# Mutating a minibinder against a hydrogenase delta subunit

The target was the delta subunit of methyl-viologen-reducing hydrogenase from Moorella.

Target sequence: MTNSQEQIIAFCCRHSARRAADRAALEGLALPGAVRLVNVPCSGRISMELILKALEDGAPGVLVLGCHPGACHHLYGSDRARERVTAVRQRLQEAGLNPARVAFASLGPDNAADLTRLLADFVESSWVLTPLASEP

Starting binder sequence: SREVIRFIERALEVVRNTDSLDESMRAVAEARAVLNSVDVGGGDRVAARFRTLERLYNEIDKDSEDDRIYFRSAIKSNLRLLIRTLEANQ

This is the structural model for those sequences.
């Protein structure tokens, strides 16, 4: 069995979102099946190229989850990630595509319920294959 | 209408299987020509998608890996949305 390339990719920082995901599993909280969690050492390692490749490979959306401001183990990692997400969103808009396909959020390692809600909200807001009610 | 969709699916398959942006845009242009020969629902939105792809092709740095990945993703996404538009009109 192979994973569908139709899953949303959520890049999870080891020190925040990954730990929140581990806590969610221990608490029995359900995570959306439409999302594949991908572990990274730091969200600052997520390049524009990596985000764009995920989209090219068929992911309907990409979520980058980083540490809260000031809590990043790599100092400016989540700030860099936020800037890259902003740049990718601009390029999507220029291509006539929904910029909501790519988003950044910060999350603490104990925020299991917040993680669950963020993922569910992102699934709802990812309009890449929606029949374009809001397109020009 | 189903034959038009198959033509767009073929263009999408060409884009998946080539690294050449020129080959990809030729596949897009062929799909556009087929669509121009029939009356499809949502014609203005269909035309806008092709104009966007043509503009991006002319604006990107074709030697930039980031721009090539971006443009290939833009083609794939716009062709998929076009297929969905055409399926909704059936």
């Amino acid at each position: 069995m192979t994973n569908s390339q139709e899953q949303i990719i959520a890049f999870c920082c080891r020190h925040s979102a990954r730990r929140a995901a581990d806590r969610a599993a221990l608490e029995g909280l359900a995570l959306p099946g439409a999302v594949r969690l991908v572990n990274v050492p730091c969200s600052g390692r997520i390049s524009m190229e990596l985000i764009l490749k995920a989209l090219e490979d068929g992911a309907p959306g990409v979520l980058v989850l980083g540490c809260h401001p000031g809590a990043c183990h790599h100092l400016y990692g989540s700030d860099r990630a936020r800037e890259r997400v902003t740049a990718v969103r601009q390029r999507l808009q220029e291509a006539g595509l929904n910029p909501a396909r790519v988003a950044f959020a910060s999350l603490g390692p104990d925020n299991a319920a917040d993680l669950t809600r963020l993922l569910a909200d992102f699934v709802e807001s990812s309009w890449v294959l929606t029949p374009l009610a809001s397109e020009p | 209408s189903r034959e038009v969709i198959r033509f767009i699916e073929r263009a999408l398959e060409v884009v998946r299987n080539t690294d050449s942006l020129d080959e990809s845009m030729r596949a897009v242009a062929e799909a556009r020509a087929v669509l121009n020969s029939v009356d499809v629902g949502g014609g203005d939105r269909v035309a806008a998608r092709f104009r966007t792809l043509e503009r991006l092709y002319n604006e990107i740095d074709k030697d930039s890996e980031d721009d090539r990945i971006y443009f290939r993703s833009a083609i794939k996404s716009n062709l998929r949305l076009l297929i969905r538009t055409l399926e909704a009109n059936q």

All structures and binding outcomes here were predicted computationally, and none was measured in an experiment.

## Helix 1 and the middle of helix 4

The first trial changed the binder's valine 15 to tyrosine, and the variant ranked far lower than the starting design. Val15, in helix 1, had no stable contact with the target, and with Tyr15 the binder could not be placed reliably. The contacts did not explain this, though the larger ring may have disturbed the binder's own fold.

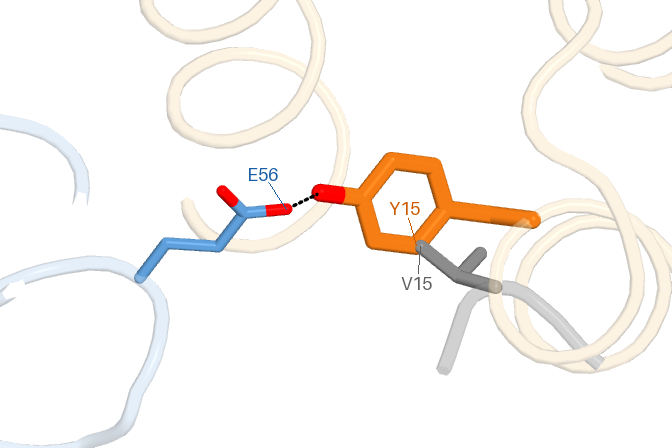
Valine 15 to tyrosine, with the old side chain in gray, the new one in orange and the target's Glu56 in blue. Each close-up shows one of several predicted models, with close polar atoms joined by dashes; some don't hold up in repeat predictions, and the text doesn't count them.

Mutating tyrosine 70 to phenylalanine, in helix 4, was predicted to strengthen binding. Tyr70 had rested against the target's Leu52, Arg91 and Ala95 and hydrogen-bonded to the Arg91 backbone. Phe70 kept only the packing with Arg91 and Ala95, so the contacts offered no direct reason for the gain. Perhaps the hydrogen bond did little to repay the cost of burying a hydroxyl. This variant became the current lead.

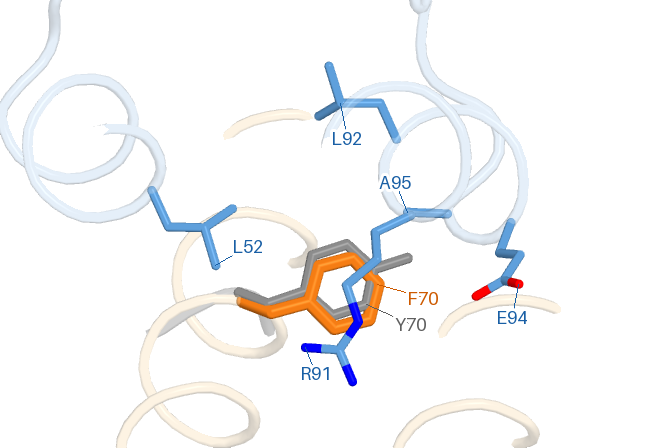
Tyrosine 70 to phenylalanine, beside the target's Leu52, Arg91 and Ala95.

The next trial paired isoleucine 69 to serine with leucine 81 to phenylalanine and was expected to reduce affinity sharply. Along helix 4, Ile69 had touched the target's Glu49 and Leu52, and Leu81 its Leu132 and Glu135. The variant had no dependable binding orientation. Serine may have removed useful nonpolar surface, but the two effects could not be separated.

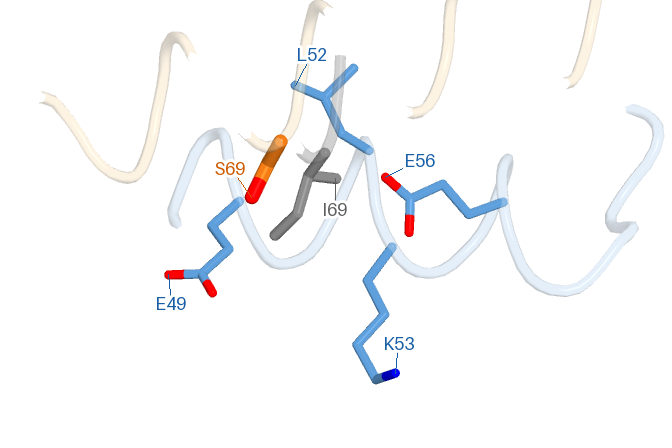
Isoleucine 69 to serine, near the target's Glu49, Leu52, Lys53 and Glu56.

## A binder loop and the patch around target Leu52

Changing aspartate 19 to lysine left the ranking about the same, and the mutation was not kept. Neither side chain engaged the target consistently from this binder loop, which probably explained why reversing the charge mattered so little. Elsewhere, the binder's Arg84 lost contact with target Leu132.

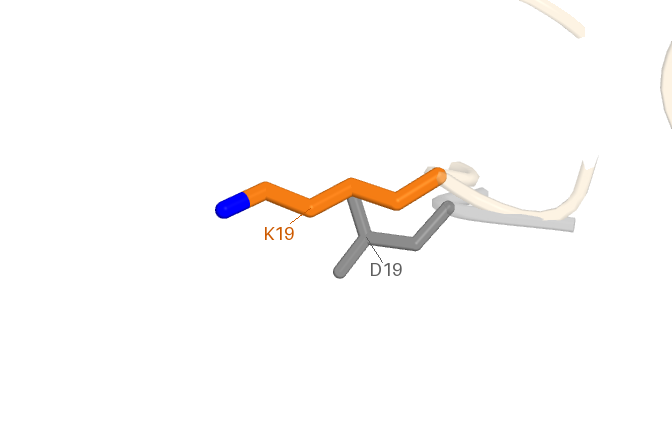
Aspartate 19 to lysine, with the old binder overlaid on the new pose and no target residue near enough to draw.

With phenylalanine 70 changed to isoleucine, the design ranked far lower. Phe70 had lain against the target's Arg91 and Ala95, whereas the Ile70 variant could not be positioned with confidence. Both residues are hydrophobic, so the site seemed to need the reach or flat face of a ring as well.

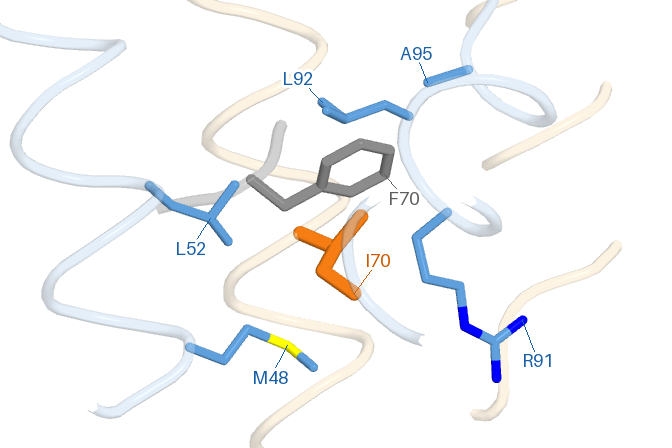
Phenylalanine 70 to isoleucine, among the target's Met48, Leu52, Arg91 and Ala95.

Isoleucine 69 to aspartate was predicted to weaken binding greatly. Where Ile69 had packed against the target's Glu49 and Leu52, there was no longer a trustworthy complex to inspect. A carboxylate would plausibly cover the leucine poorly and repel the glutamate. The current lead kept Ile69.

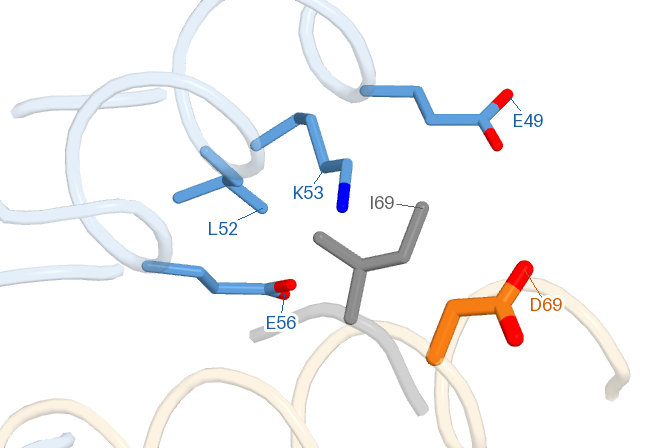
Isoleucine 69 to aspartate, near the target's Glu49, Leu52, Lys53 and Glu56.

A trial of serine 73 to valine, in helix 4, was expected to enhance affinity. Ser73 had touched the target's Glu56, and Val73 reached its Leu55 too. New packing also appeared between binder Asp66 and target Glu49, binder Ile69 and target Glu56, and binder Phe70 and target Leu52, while the binder's Leu81 and Arg84 left target Leu132. A small nonpolar group apparently seated this stretch of helix more snugly. Val73 joined Phe70 in the current lead.

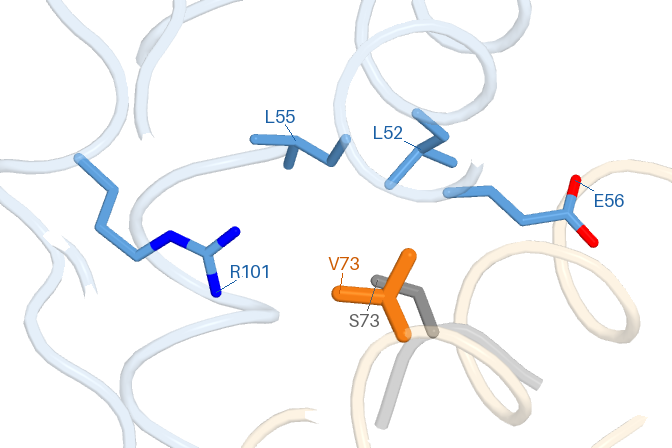
Serine 73 to valine, with the target's Leu52, Leu55, Glu56 and Arg101.

## Helices 3 and 4 against the target's helices

Leucine 56 to phenylalanine, combined with glutamate 65 to aspartate, ranked far lower. In helix 3, Leu56 had contacted the target's Ala95, and Phe56 added its Glu94. In helix 4, Glu65 had only grazed target Glu49, whereas Asp65 brought a negative charge close to it. Binder Phe70 gained target Leu92, and binder Arg84 lost target Pro131. Repulsion, crowding by the ring or both may have been responsible.

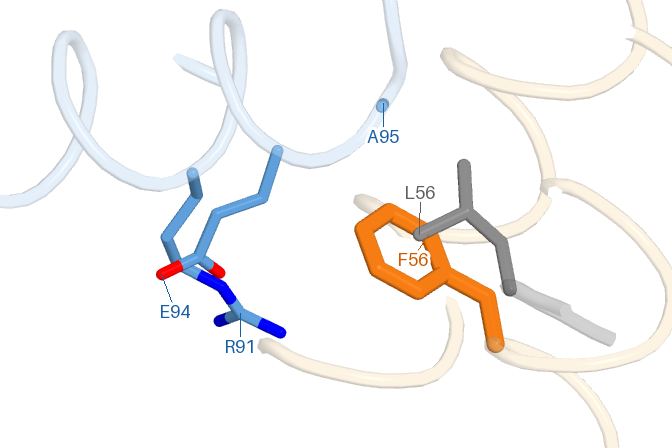
Leucine 56 to phenylalanine, beside the target's Arg91, Glu94 and Ala95.

Valine 73 to tryptophan and arginine 80 to phenylalanine were together predicted to weaken binding substantially. Val73 had met the target's Leu55 and Glu56, while Trp73 spread across its Leu52, Leu55, Leu92 and Leu97. Arg80 had no lasting partner, and Phe80 merely brushed target Pro131.

The binder also shifted: its Asp66 and Phe70 reached target Met48, its Leu56 reached target Glu94, and its Ile69 left target Leu52. The bulky indole may have displaced the helix, although neither mutation was tested alone. More hydrophobic contact at one position did not guarantee a higher rank.

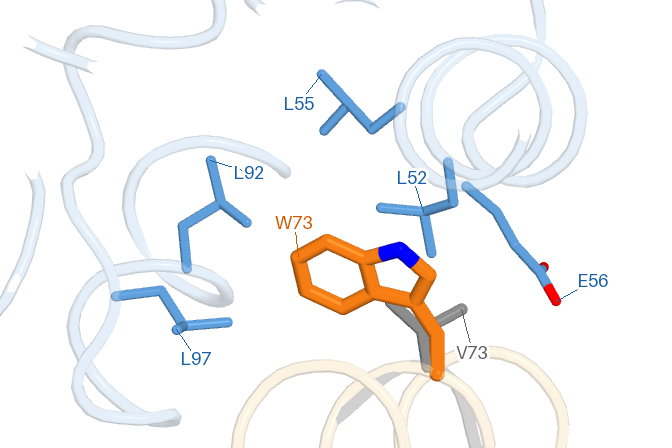
Valine 73 to tryptophan among the target's Leu52, Leu55, Leu92 and Leu97, with the old binder overlaid on the new pose.

Combining phenylalanine 70 to aspartate with serine 77 to phenylalanine was expected to reduce affinity severely. Phe70 had covered the target's Leu52, Arg91 and Ala95, while Ser77 had touched its Leu97 and hydrogen-bonded to its Arg101. The variant's placement was too uncertain to assign contacts. Either a charge on a largely nonpolar patch or a ring in place of a small hydrogen-bonding group could have accounted for the loss.

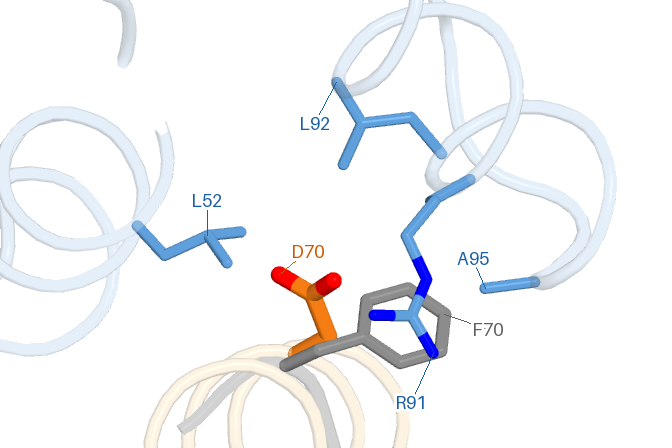
Phenylalanine 70 to aspartate near the target's Leu52, Arg91 and Ala95, with the variant overlaid on the earlier pose.

## The acidic edge at target Glu49 and Glu56

The variant carrying aspartate 66 to valine and arginine 72 to lysine, both in helix 4, ranked higher. Asp66 had held its negative charge against the target's Glu49, and Val66 preserved that packing without the charge. Lys72 kept the packing and salt bridge that Arg72 had made with target Glu56. Relief of repulsion was a plausible explanation, but no variant isolated it. Both mutations entered the current lead.

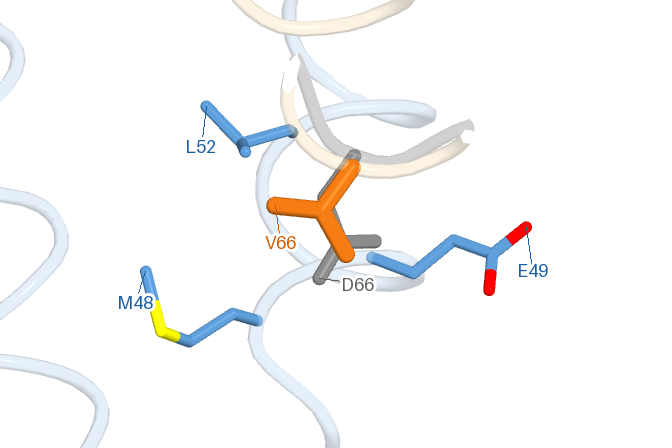
Aspartate 66 to valine, beside the target's Met48, Glu49 and Leu52.

Glutamate 65 to lysine, made alongside isoleucine 69 to glutamate, was predicted to weaken binding. Lys65 settled against the target's Glu49, which Glu65 had hardly reached. Ile69 had spanned the target's Glu49, Leu52 and Glu56, but Glu69 packed only against Leu52 and placed its charge near Glu56. Lost packing and new repulsion may have outweighed any benefit from the lysine.

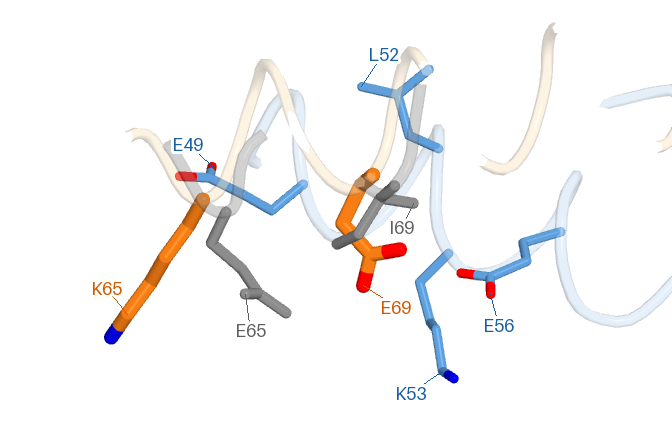
Isoleucine 69 to glutamate and glutamate 65 to lysine, with the target's Glu49, Leu52 and Glu56.

## Around target Arg91 and Ala95

When phenylalanine 70 was mutated to histidine, the design ranked lower. His70 stayed against the target's Arg91 but lost its Leu52 and Ala95. The smaller, more polar ring seemed to be only a partial substitute for a six-membered one.

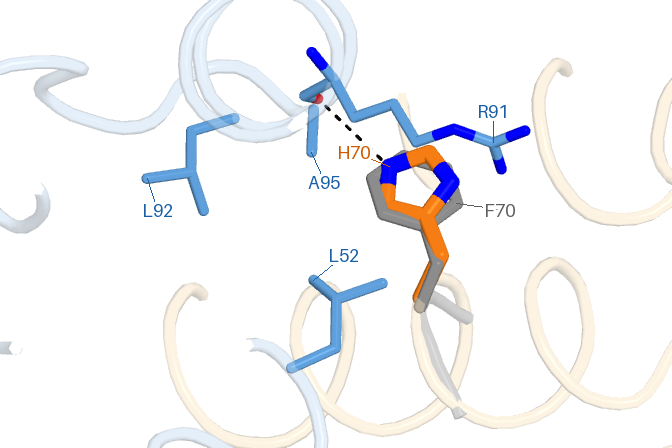
Phenylalanine 70 to histidine, near the target's Leu52, Arg91 and Ala95.

Threonine 52 to valine, in binder helix 3, made little difference to predicted affinity. These similarly shaped side chains both leaned on the target's Ala95, suggesting that the hydroxyl mattered little. The current lead retained Thr52.

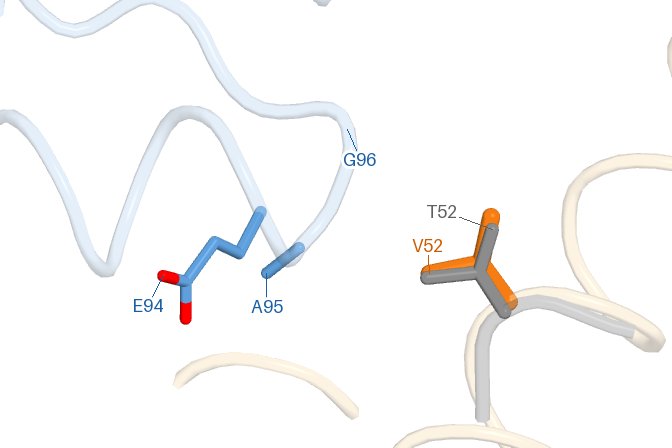
Threonine 52 to valine, beside the target's Glu94, Ala95 and Gly96.

A trial joining phenylalanine 70 to tyrosine with arginine 80 to glutamine ranked about level with the current lead and was not carried forward. Like Phe70, Tyr70 contacted the target's Leu52, Arg91 and Ala95, and it restored the hydrogen bond to the Arg91 backbone. Gln80 packed against target Leu129, whereas Arg80 had only skimmed that residue and target Glu6. Glutamine may have offset a cost of tyrosine, or the two rings may have been nearly equivalent in this background.

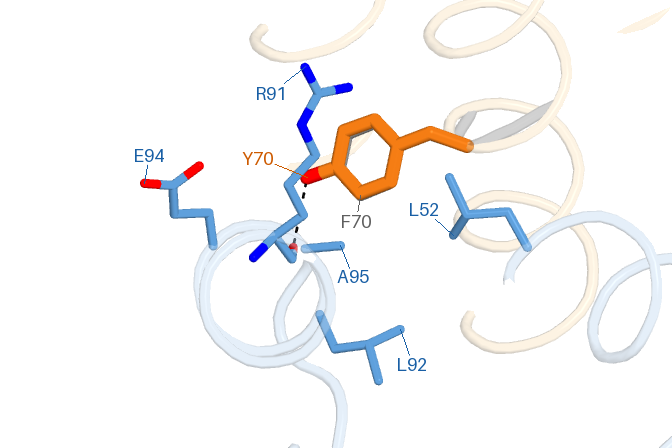
Phenylalanine 70 to tyrosine, with the target's Leu52, Arg91 and Ala95.

## Helix 4 against the target's loops

Alanine 74 to leucine together with arginine 84 to proline was expected to reduce affinity markedly. Leu74 pressed against the target's Ala95 and Leu97, which Ala74 had scarcely touched, while Pro84 gave up the contact Arg84 had with target Leu129. Binder Phe70 gained target Leu92, but binder Thr52 left target Ala95, and the binder's Arg55 and Asn78 lost their hydrogen bonds to the target backbone at Glu94 and Ala95, respectively. Leucine may have wedged the surfaces apart, and proline may have distorted the helix.

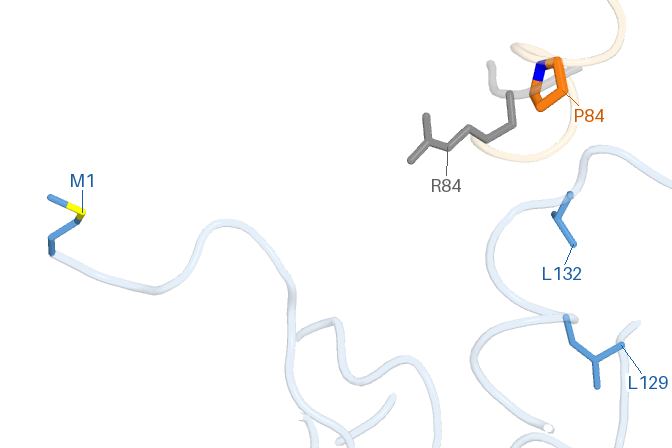
Arginine 84 to proline, near the target's Met1, Leu129 and Leu132.

Mutating serine 77 to aspartate and asparagine 78 to tryptophan gave a design that ranked far lower. Asp77 stayed against the target's Leu97 and replaced the serine's hydrogen bond to target Arg101 with a salt bridge. Trp78 lost the asparagine's hydrogen bond to the backbone of target Ala95 and found no steady partner. Binder Phe70 gained target Leu92, and binder Leu81 gained target Thr130 and Leu132. The missing backbone bond, the tryptophan's bulk or partial burial of the aspartate might have outweighed these additions.

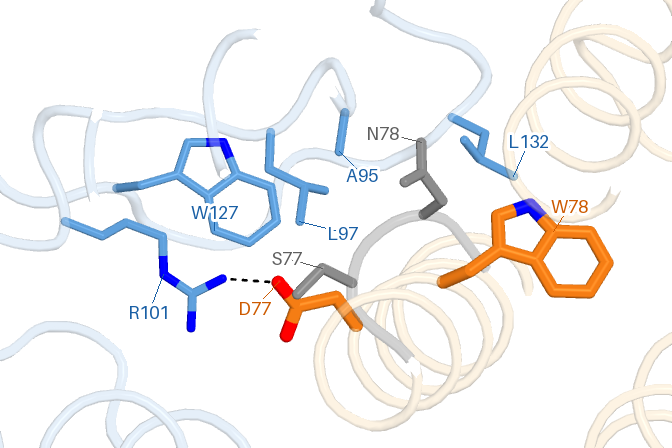
Serine 77 to aspartate and asparagine 78 to tryptophan, with the target's Ala95, Leu97 and Arg101.

## The whole interface

The best design carried aspartate 66 to valine, tyrosine 70 to phenylalanine, arginine 72 to lysine and serine 73 to valine. It ranked far higher than the start, and its interface was predicted with confidence.

Final binder sequence: SREVIRFIERALEVVRNTDSLDESMRAVAEARAVLNSVDVGGGDRVAARFRTLERLYNEIDKDSEVDRIFFKVAIKSNLRLLIRTLEANQ

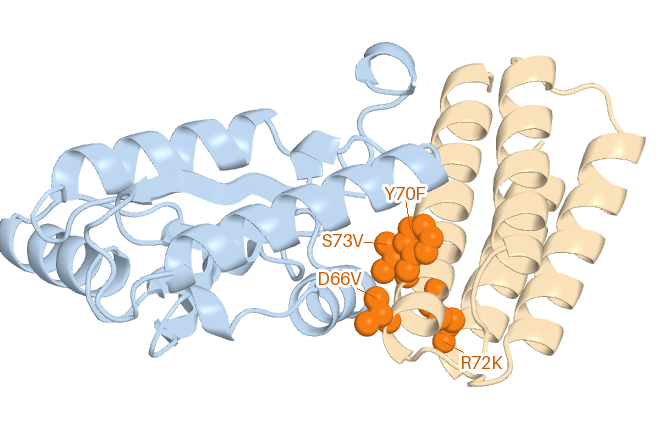
The final complex, with the target in pale blue, the binder in pale orange and the side chains that differ from the start as orange spheres.

The predictions favored a closely fitted nonpolar face on binder helix 4, laid across the target's Leu52, Leu55 and Ala95. That meant isoleucine at 69, a six-membered aromatic ring at 70 and a compact hydrophobic residue such as valine at 73. At the target's acidic edge, they favored a design with neutral Val66 beside Glu49 and positive Lys72 and Lys76 bridging to Glu56.

Polar contacts framed this core in the best model. The binder's Asp67 paired with target Arg91, its Ser77 bonded to target Arg101, and its Arg55 and Asn78 held the target backbone. From helix 3, Leu56 and either threonine or valine at 52 covered target Ala95.

The predictions argued against negative charge near the target's Glu49 and Glu56, isoleucine or histidine at binder position 70, and tyrosine at 15. Less certainly, because these mutations came in pairs, they also disfavored proline at 84 and bulkier side chains at 56, 73, 74, 77 and 78.